A minibinder against a Chromatiaceae transposase family protein

The target was a Rhodopirellula transposase family protein from Chromatiaceae. Its site comprised two exposed strand edges, one rich in arginine, and the helices beside them. All structures and binding effects here were computed, and none was tested by experiment.

Target sequence: MEAETGGDPEGRAKYTRSSLRTLAKRLGRGCAMTVGRLLEAHDYSLKTNIKRLIGKVHPQRDRQYRFIQRLKRRFVRHGQPVISVDAKKSELIGDFKNAGRRYCRTADVVNTYDFPSEAQCRATPYGVYDQAANHALVSVGTHAVTAELAVSAIRRWWVQVGQRRYPHAHHLLIEADAGGFNGYRPRLWKRALQQLANDTDLAITVCHYPSGASKWNPIEHRLFSQISRNWAGHPLRTLPIMLGFIRGTTTTTGLAVEAVLDTADYQKGIQVTPQEMAALNIRRRRLCPDLNYTIRPNKPGNS

Starting 76-residue binder: MELHISFKNGIITLRVSGQDKYVEIRRDSEDPTELSATFYDKDDNELDEFWTDIEDVESDDDLKLYISDTAQLIQQ

Predicted starting complex, target first:
């Protein structure tokens, strides 16, 4: 920091003009000083117009996308896990037959989707995709699709794959869509994530892609489209058949997919009270605070 | 609108002309890799708080944008 002497009036002009100009320049033109060093700088004040601090105007959607990509790179650089999550469209499972309307000779009985009342169940794949590893775990739910299904899938991924792959992890980054049961609005999503953080001792950061930007979430094109291509035109007669197609999904980039069944009967309509929401150990970021938040394990004696 | 930025005792204070609310930005007391920005009313009651990774505000453009975004909430 170069000092310039300019003088006057006398006395309190202990600050040189170069010291004040240097700090103002660093804020206005290109600060070479880290934020930490700014916090330790000499006592200064300055006045400016807020608009002078804004360079080019950037749409919030673009800022959110760029932030997510930057944060993913940071997590990967620090050896911390990043997962992309979403539910795939539910499928009817079973053999459909039209009794009395088809001449079926033997056990070759095939249901059509025209008669869904004969379906054995409805199955919802919930995907957990690790882009850095090009690996997915898909948890196929057979009951209600809720935030508890989502967090159960993430927990299973952590226990079966993530812990082994990231033995020193302290922080998990989750990329998700804005909406649905694992969107930014459902209270149950955040409560279930608090339980996961407490159980795993992970800080969990969630970044949501903005509304209408679900195509930016990698899991769709990296996993779900590939699963759909693999089973296109095949009836999903049984859960083992569906799991087989999911597990058999590959790409030229080396995608590896595990699949498990989740038969838990998650309760719909769970109410999360304001008191439970207040108990969350949650921090929101300045940028798009509804879309970017971190849930940390609750500390003993702080709840 | 006029923004007054002061740096004192490890705190960046943001005030906007004509507004009673203000913001204090500091290195987070529990995680030194983060900044916390705390919003106060005229009676010094905490209104809200947001966090930012220090790494995300190291460039000039990001720091300016961070201060601008944060100061704009004072005007709400």
């Amino acid at each position: 920091m170069e000092a310039e002497t300019g003088g006057d009036p006398e006395g309190r002009a202990k600050y040189t003009r170069s010291s004040l100009r240097t700090l103002a320049k660093r804020l206005g033109r290109g600060c070479a000083m880290t934020v930490g060093r700014l916090l330790e700088a000499h006592d200064y004040s300055l006045k400016t117009n807020i608009k002078r601090l804004i360079g080019k105007v950037h749409p919030q959607r673009d800022r959110q996308y760029r932030f997510i990509q930057r944060l993913k790179r940071r997590f990967v650089r620090h050896g911390q896990p990043v997962i992309s999550v979403d539910a795939k469209k539910s499928e009817l499972i079973g053999d459909f037959k039209n009794a009395g309307r088809r001449y079926c000779r033997t056990a070759d009985v095939v249901n059509t989707y025209d008669f869904p009342s004969e379906a054995q169940c409805r199955a919802t794949p919930y995907g957990v995709y690790d882009q850095a590893a090009n690996h997915a775990l898909v948890s196929v739910g057979t009951h209600a699709v809720t935030a508890e299904l989502a967090v159960s899938a993430i927990r299973r991924w952590w226990v079966q794959v993530g812990q082994r792959r990231y033995p020193h992890a302290h922080h998990l980054l989750i990329e998700a869509d804005a909406g649905g049961f694992n969107g930014y609005r459902p209270r149950l999503w955040k409560r279930a994530l608090q339980q996961l953080a407490n159980d795993t001792d992970l800080a969990i950061t969630v970044c949501h892609y903005p509304s209408g930007a679900s195509k930016w979430n990698p899991i769709e094109h990296r996993l779900f489209s590939q699963i759909s291509r693999n089973w296109a035109g095949h009836p999903l007669r049984t859960l083992p058949i569906m799991l087989g197609f999911i597990r058999g999904t590959t790409t030229t980039t080396g995608l590896a997919v595990e699949a498990v069944l989740d038969t838990a009967d998650y309760q719909k309509g769970i109410q999360v009270t304001p008191q439970e929401m207040a108990a969350l150990n949650i921090r929101r970021r300045r940028l798009c605070p509804d879309l970017n938040y971190t849930i940390r394990p609750n500390k003993p004696g702080n709840s | 609108m006029e923004l007054h930025i002061s740096f004192k005792n490890g705190i960046i204070t943001l005030r906007v002309s004509g507004q009673d609310k203000y913001v204090e930005i500091r290195r987070d007391s529990e995680d030194p890799t983060e900044l916390s920005a705390t919003f106060y009313d005229k009676d010094d009651n905490e209104l809200d708080e947001f966090w930012t990774d220090i790494e995300d505000v190291e460039s000039d453009d990001d720091l300016k944008l961070y201060i601008s975004d944060t100061a704009q909430l004072i005007q709400q």

Each mutant was made from the best design so far, called the template, and compared with it.

R27E probably cost affinity, according to the prediction. In the binder's third strand, Arg27 had only grazed target Gly36 and Leu39, whereas glutamate lay against target Ser19 and Leu20 and hydrogen-bonded to the latter's backbone. The binder shifted, gaining backbone hydrogen bonds to target Arg26 but lifting its Ile12 off target Leu39, apparently a poor trade.

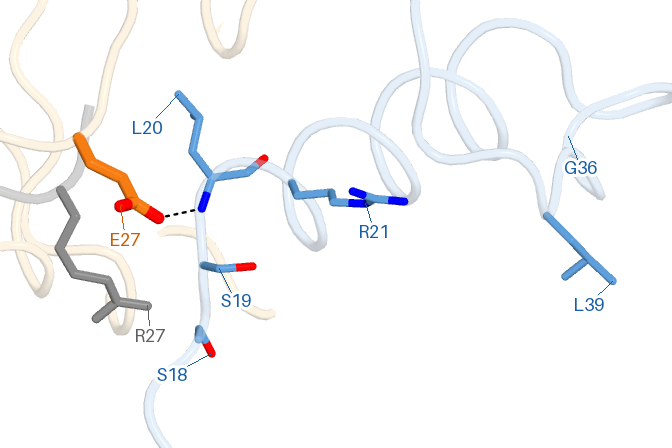
R27E near target Ser19, Leu20, Gly36 and Leu39, with the old side chain gray, the new one orange and target residues blue. Only one of the repeated predictions is pictured each time, with dashes for its possible hydrogen bonds; some don't hold up in repeat predictions, and the text doesn't count them.

With L35Y and F50Q, predicted affinity worsened sharply. In the binder's fourth and fifth strands, Leu35 had rested on target Val35, and Phe50 on target Arg284, Arg285, Arg286 and Pro289. The mutant had no reliable pose. Losing a ring against the arginine stems may have hurt, but neither substitution was isolated.

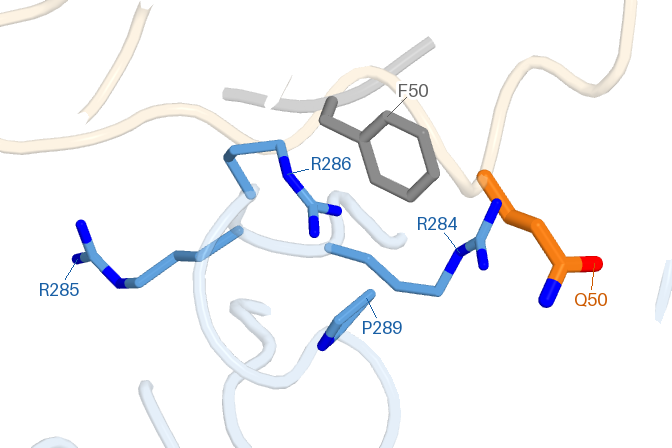
F50Q laid onto the template's pose, beside target Arg284 to Arg286 and Pro289.

H4F with F50Y yielded a far looser predicted binder. In the first strand, binder His4 had lain against target Lys47, while the change at position 50 added only a hydroxyl. No dependable complex emerged to show which was responsible.

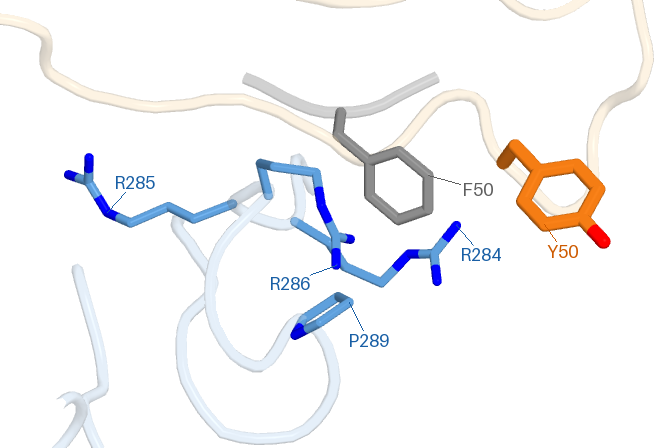
F50Y laid onto the template's pose, beside target Arg284 to Arg286 and Pro289.

D53Y was predicted to bring a large loss in affinity. Asp53, in the binder's fifth strand, had formed salt bridges with target Arg74 and Arg285. Neutral tyrosine could not keep them, which may explain why the binder found no convincing placement in this background.

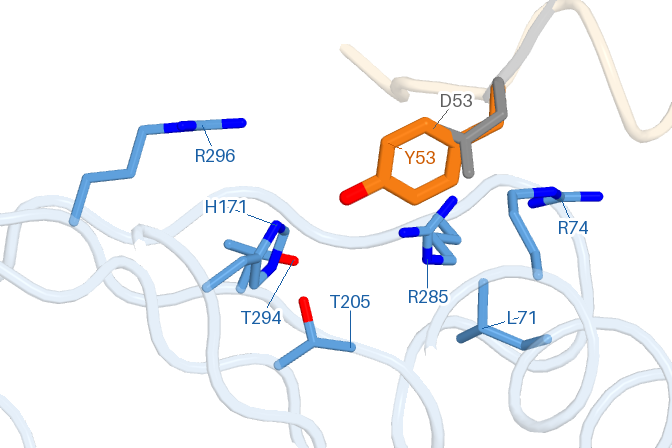
D53Y overlaid on the template's pose, near target Leu71, Arg74 and Arg285.

After E2D and I11P, computed affinity fell steeply, leaving the pose uncertain. Binder Glu2 had leaned on target Lys47, and binder Ile11 had brushed target Leu39. Proline lacks a backbone NH and may have disturbed the second strand, though the shorter acid could also have mattered.

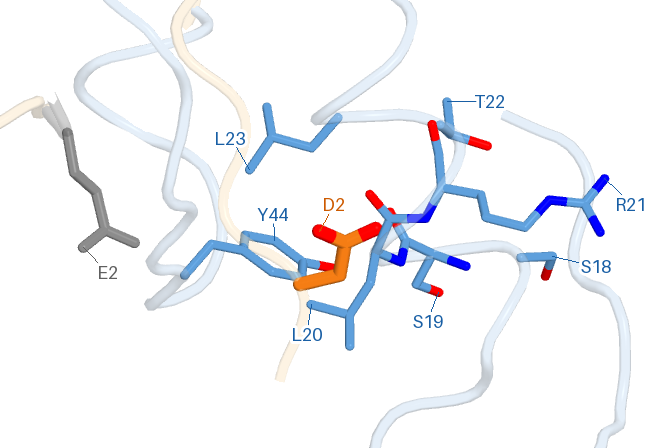
E2D overlaid on the template's pose, with target Ser18 to Leu23 and Tyr44.

L3W, F50W, L63Y and K64I gave a much weaker modelled binder with no settled pose. Binder Leu3 had nestled against target Thr48 and Ile50, and binder Phe50 against the arginine-rich strand. In the binder's helix, Leu63 had skimmed target Val35 and Leu38, and Lys64 had met target Leu53. Three enlarged side chains may have crowded the interface.

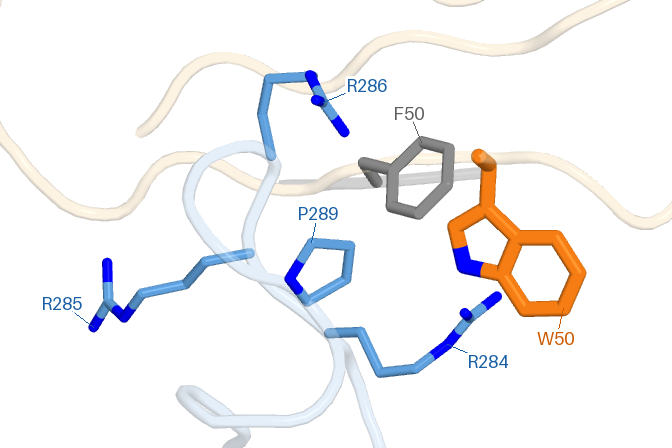
F50W placed in the template's pose, beside target Arg284 to Arg286 and Pro289.

F7I, E49K, F50Y and W51Y read as a probable gain in modelled affinity, and this mutant became the template. Binder Ile7 kept phenylalanine's packing and backbone hydrogen bond with target Tyr44 and also reached target Leu38, suggesting that a branched aliphatic chain suited this hydrophobic patch. In the fifth strand, Lys49 remained marginal to target Arg284, and both tyrosines preserved their predecessors' contacts. Target Arg296 switched its salt bridge from binder Glu34 to Glu30. No single substitution could be credited, but Tyr50 was evidently tolerated here.

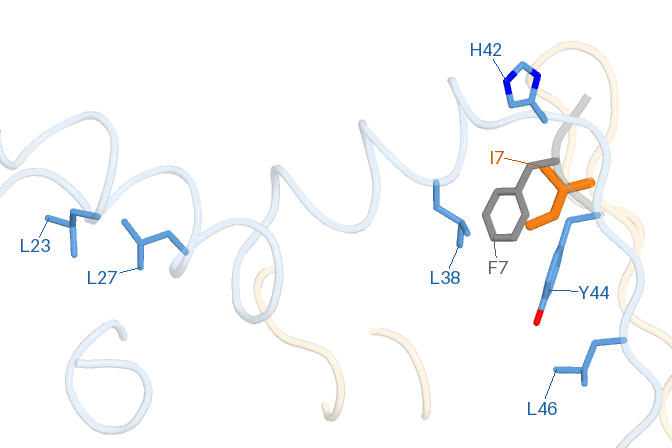
F7I among target Leu23, Leu38, Tyr44 and Leu46.

With D53Q, S59Y, S68M and L73F, expected affinity dropped greatly and no clear pose remained. Glutamine removed the binder charge that had paired with target Arg74 and Arg285. Binder Ser68 and Leu73 had touched target Leu53 and Arg286 respectively, while loop residue Ser59 had no steady partner. Lost charge or added bulk could have been responsible.

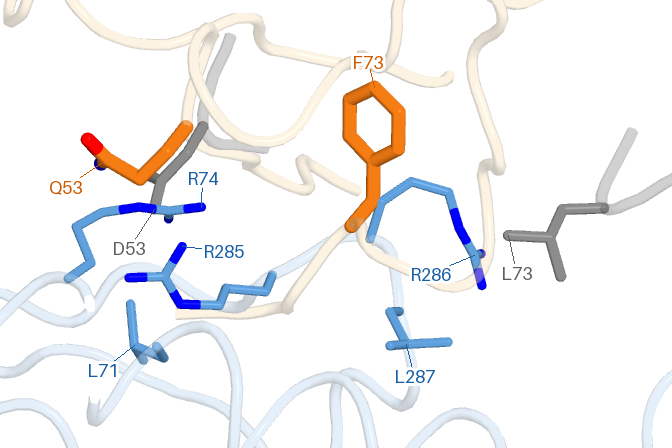
D53Q and L73F placed in the template's pose, near target Arg74, Arg285 and Arg286.

E30M with L35Y yielded a looser predicted binder. Binder Tyr35 kept its contact with target Val35, reached Leu39 and hydrogen-bonded to the Gly36 backbone. However, loop residue Met30 scarcely met target Arg283, where glutamate had bridged to both Arg283 and Arg296. Binder Asp31 picked up Arg296, but the lost charge may still have outweighed the new packing.

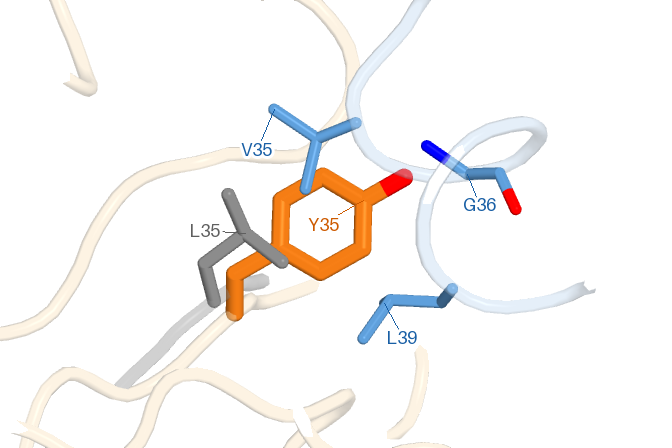
L35Y beside target Val35, Gly36 and Leu39.

For L35D, E55D, L63M and Y66R, the prediction was a heavy loss in affinity, without a trustworthy pose. Binder Leu35 and Leu63 had covered target Val35, binder Glu55 had bridged to target Arg74 and Arg77, and binder Tyr66 had lain on target Arg286. An acid against valine and an arginine against arginine were both plausible liabilities.

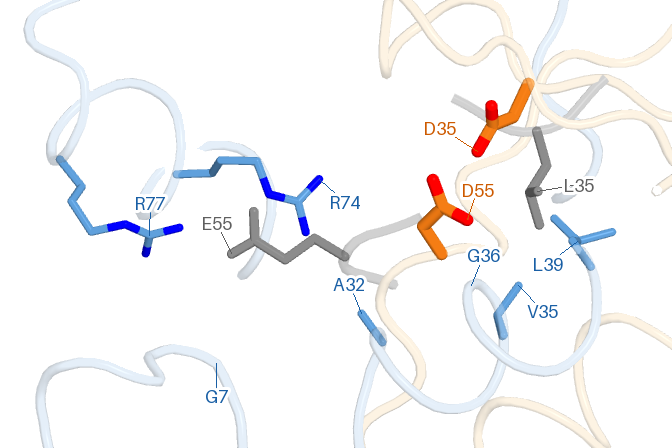
E55D and L35D laid onto the template's pose, with target Val35, Arg74 and Arg77.

With T70N, predicted affinity improved, and the substitution was carried forward. Threonine and asparagine at this helix position both rested on target Arg286. Binder Asp69 now joined that packing, and binder Asp31 and Glu34 replaced Glu30 as partners of target Arg296. The benefit may have been indirect, since the residue's own contacts did not explain it.

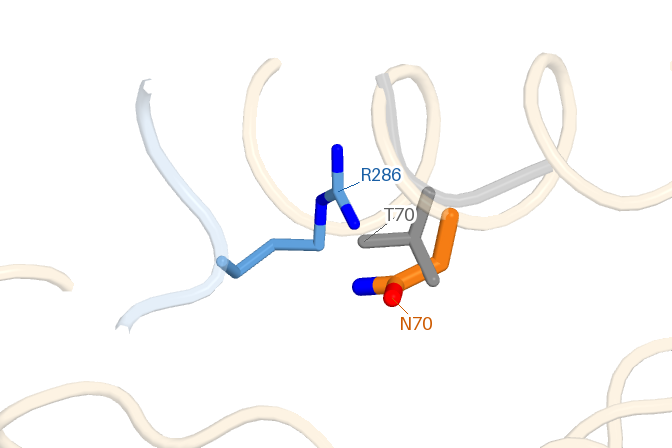
T70N beside target Arg286.

M1Y, R27K, L65F and S68N produced a far weaker computed binder. Binder Met1 had made a backbone hydrogen bond with target Ile50, and binder Arg27 had been peripheral. In the helix, Leu65 and Ser68 had met target His58 and Leu53 respectively. Without a credible pose, the cause stayed unclear.

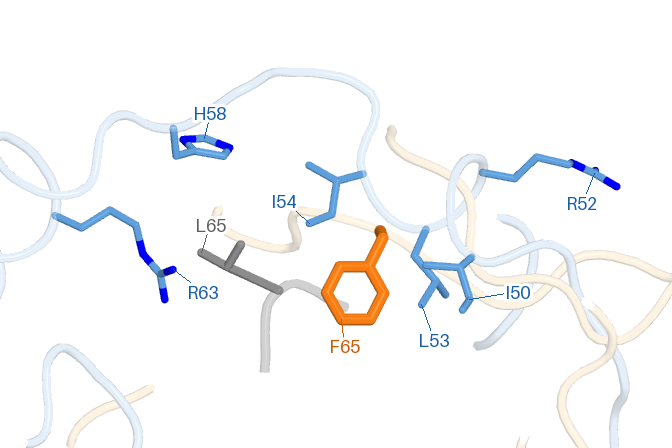
L65F overlaid on the template's pose, near target Leu53, His58 and Arg63.

H4D with D53Y came out as a large predicted loss in affinity, with no stable placement. The mutant replaced the histidine lying against target Lys47 and gave up the charge pairing with target Arg74 and Arg285. An acid near that lysine apparently did not compensate.

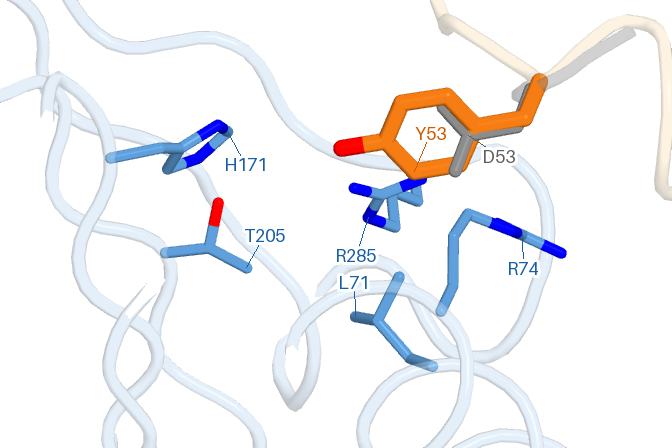
D53Y placed in the template's pose, near target Leu71, Arg74 and Arg285.

After E55V, V57S, K64E and S68G, modelled affinity worsened greatly and the pose was unresolved. The binder's loop lost the acid facing target Arg74 and Arg77 and the hydrophobic group on target Val35. Both altered helix residues had contacted target Leu53, and glycine may also have loosened the helix.

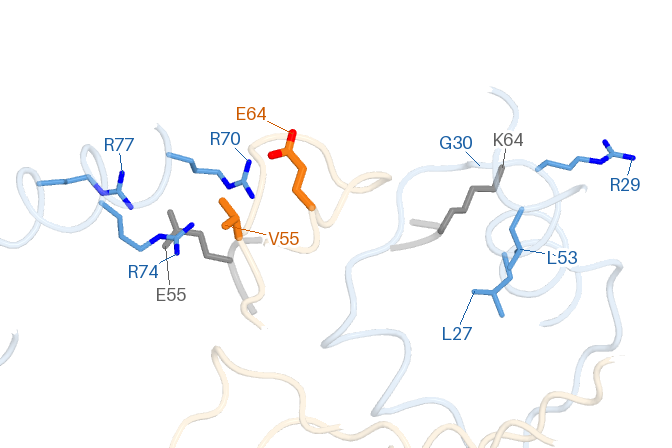
K64E and E55V laid onto the template's pose, with target Leu53, Arg74 and Arg77.

A37S with D53Y yielded a tighter predicted binder, which became the template. Binder Tyr53 exchanged aspartate's salt bridges for packing against target Phe67, Leu71 and Arg285, a surface suited to an aromatic ring. In the fourth strand, Ser37 lightly touched target Arg286, where alanine had made no steady contact. Binder Glu34 took up a salt bridge with target Arg285, perhaps offsetting the lost charge, and binder Asp69 gained a backbone hydrogen bond to target Arg286 as binder Tyr66 left it. Because D53Y had fared badly twice, its value seemed to depend on context. Ser37 may have helped, but D53Y was never tried alone on this template.

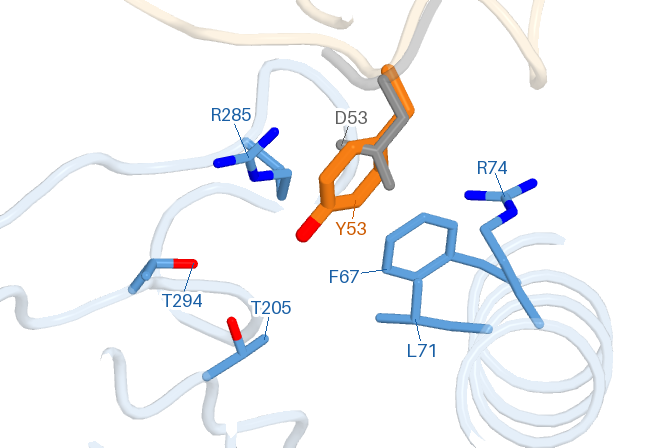
D53Y among target Phe67, Leu71, Arg74 and Arg285.

E34K, Y50R, I54H and D56A were expected to cost a great deal of affinity, and gave no reliable complex. Binder Glu34 had paired with target Arg283 and Arg285, and binder Asp56 with target Arg70 and Arg74. Binder Tyr50 had covered target Arg285, Arg286 and Pro289, while binder Ile54 hardly reached target Val35. Removing acids and adding cations probably caused repulsion from this basic surface.

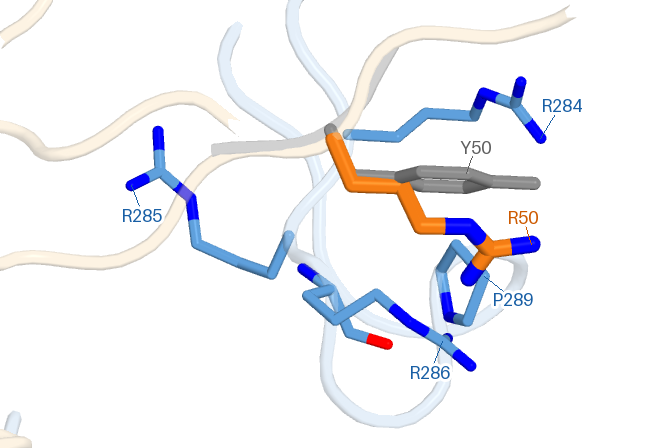
Y50R overlaid on the template's pose, beside target Arg284 to Arg286 and Pro289.

The best design carried F7I, A37S, E49K, F50Y, W51Y, D53Y and T70N. It had a confidently modelled interface and was predicted to bind far better than the start.

Final sequence: MELHISIKNGIITLRVSGQDKYVEIRRDSEDPTELSSTFYDKDDNELDKYYTYIEDVESDDDLKLYISDNAQLIQQ

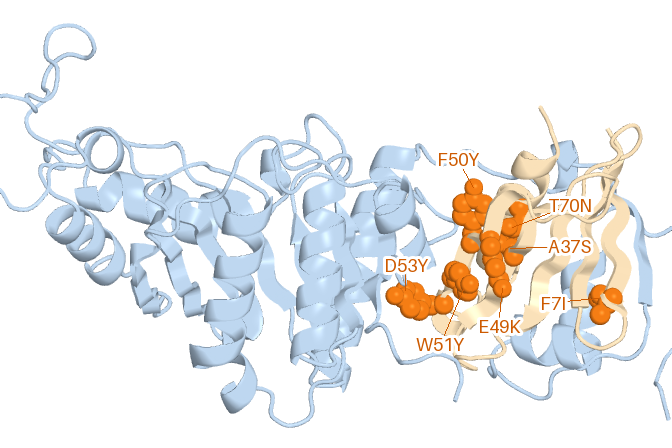
The final complex, with the target pale blue, the binder pale orange and side chains that differ from the start as orange spheres.

Overall, the predictions favored a binder that paired its backbone with both strand edges: positions 1, 3, 5 and 7 with target Ile50, Thr48, Leu46 and Tyr44, and position 51 with target Arg284 and Arg286. The favored binder had aliphatic side chains at 3, 5 and 7, hydrophobic cover for target Val35 from 35, 57 and 63, aromatic rings at 50 and 51, and asparagine at 70. Acids at 28, 30, 34, 48, 55, 56, 60 and 69 matched the target's arginines. Position 53 took aspartate, or tyrosine only in the background containing Ser37. The predictions disfavored mutants that stripped those acids without compensation, faced arginines with cations, charged position 35, or put proline in a strand or glycine in the helix, although these warnings came mostly from combined substitutions.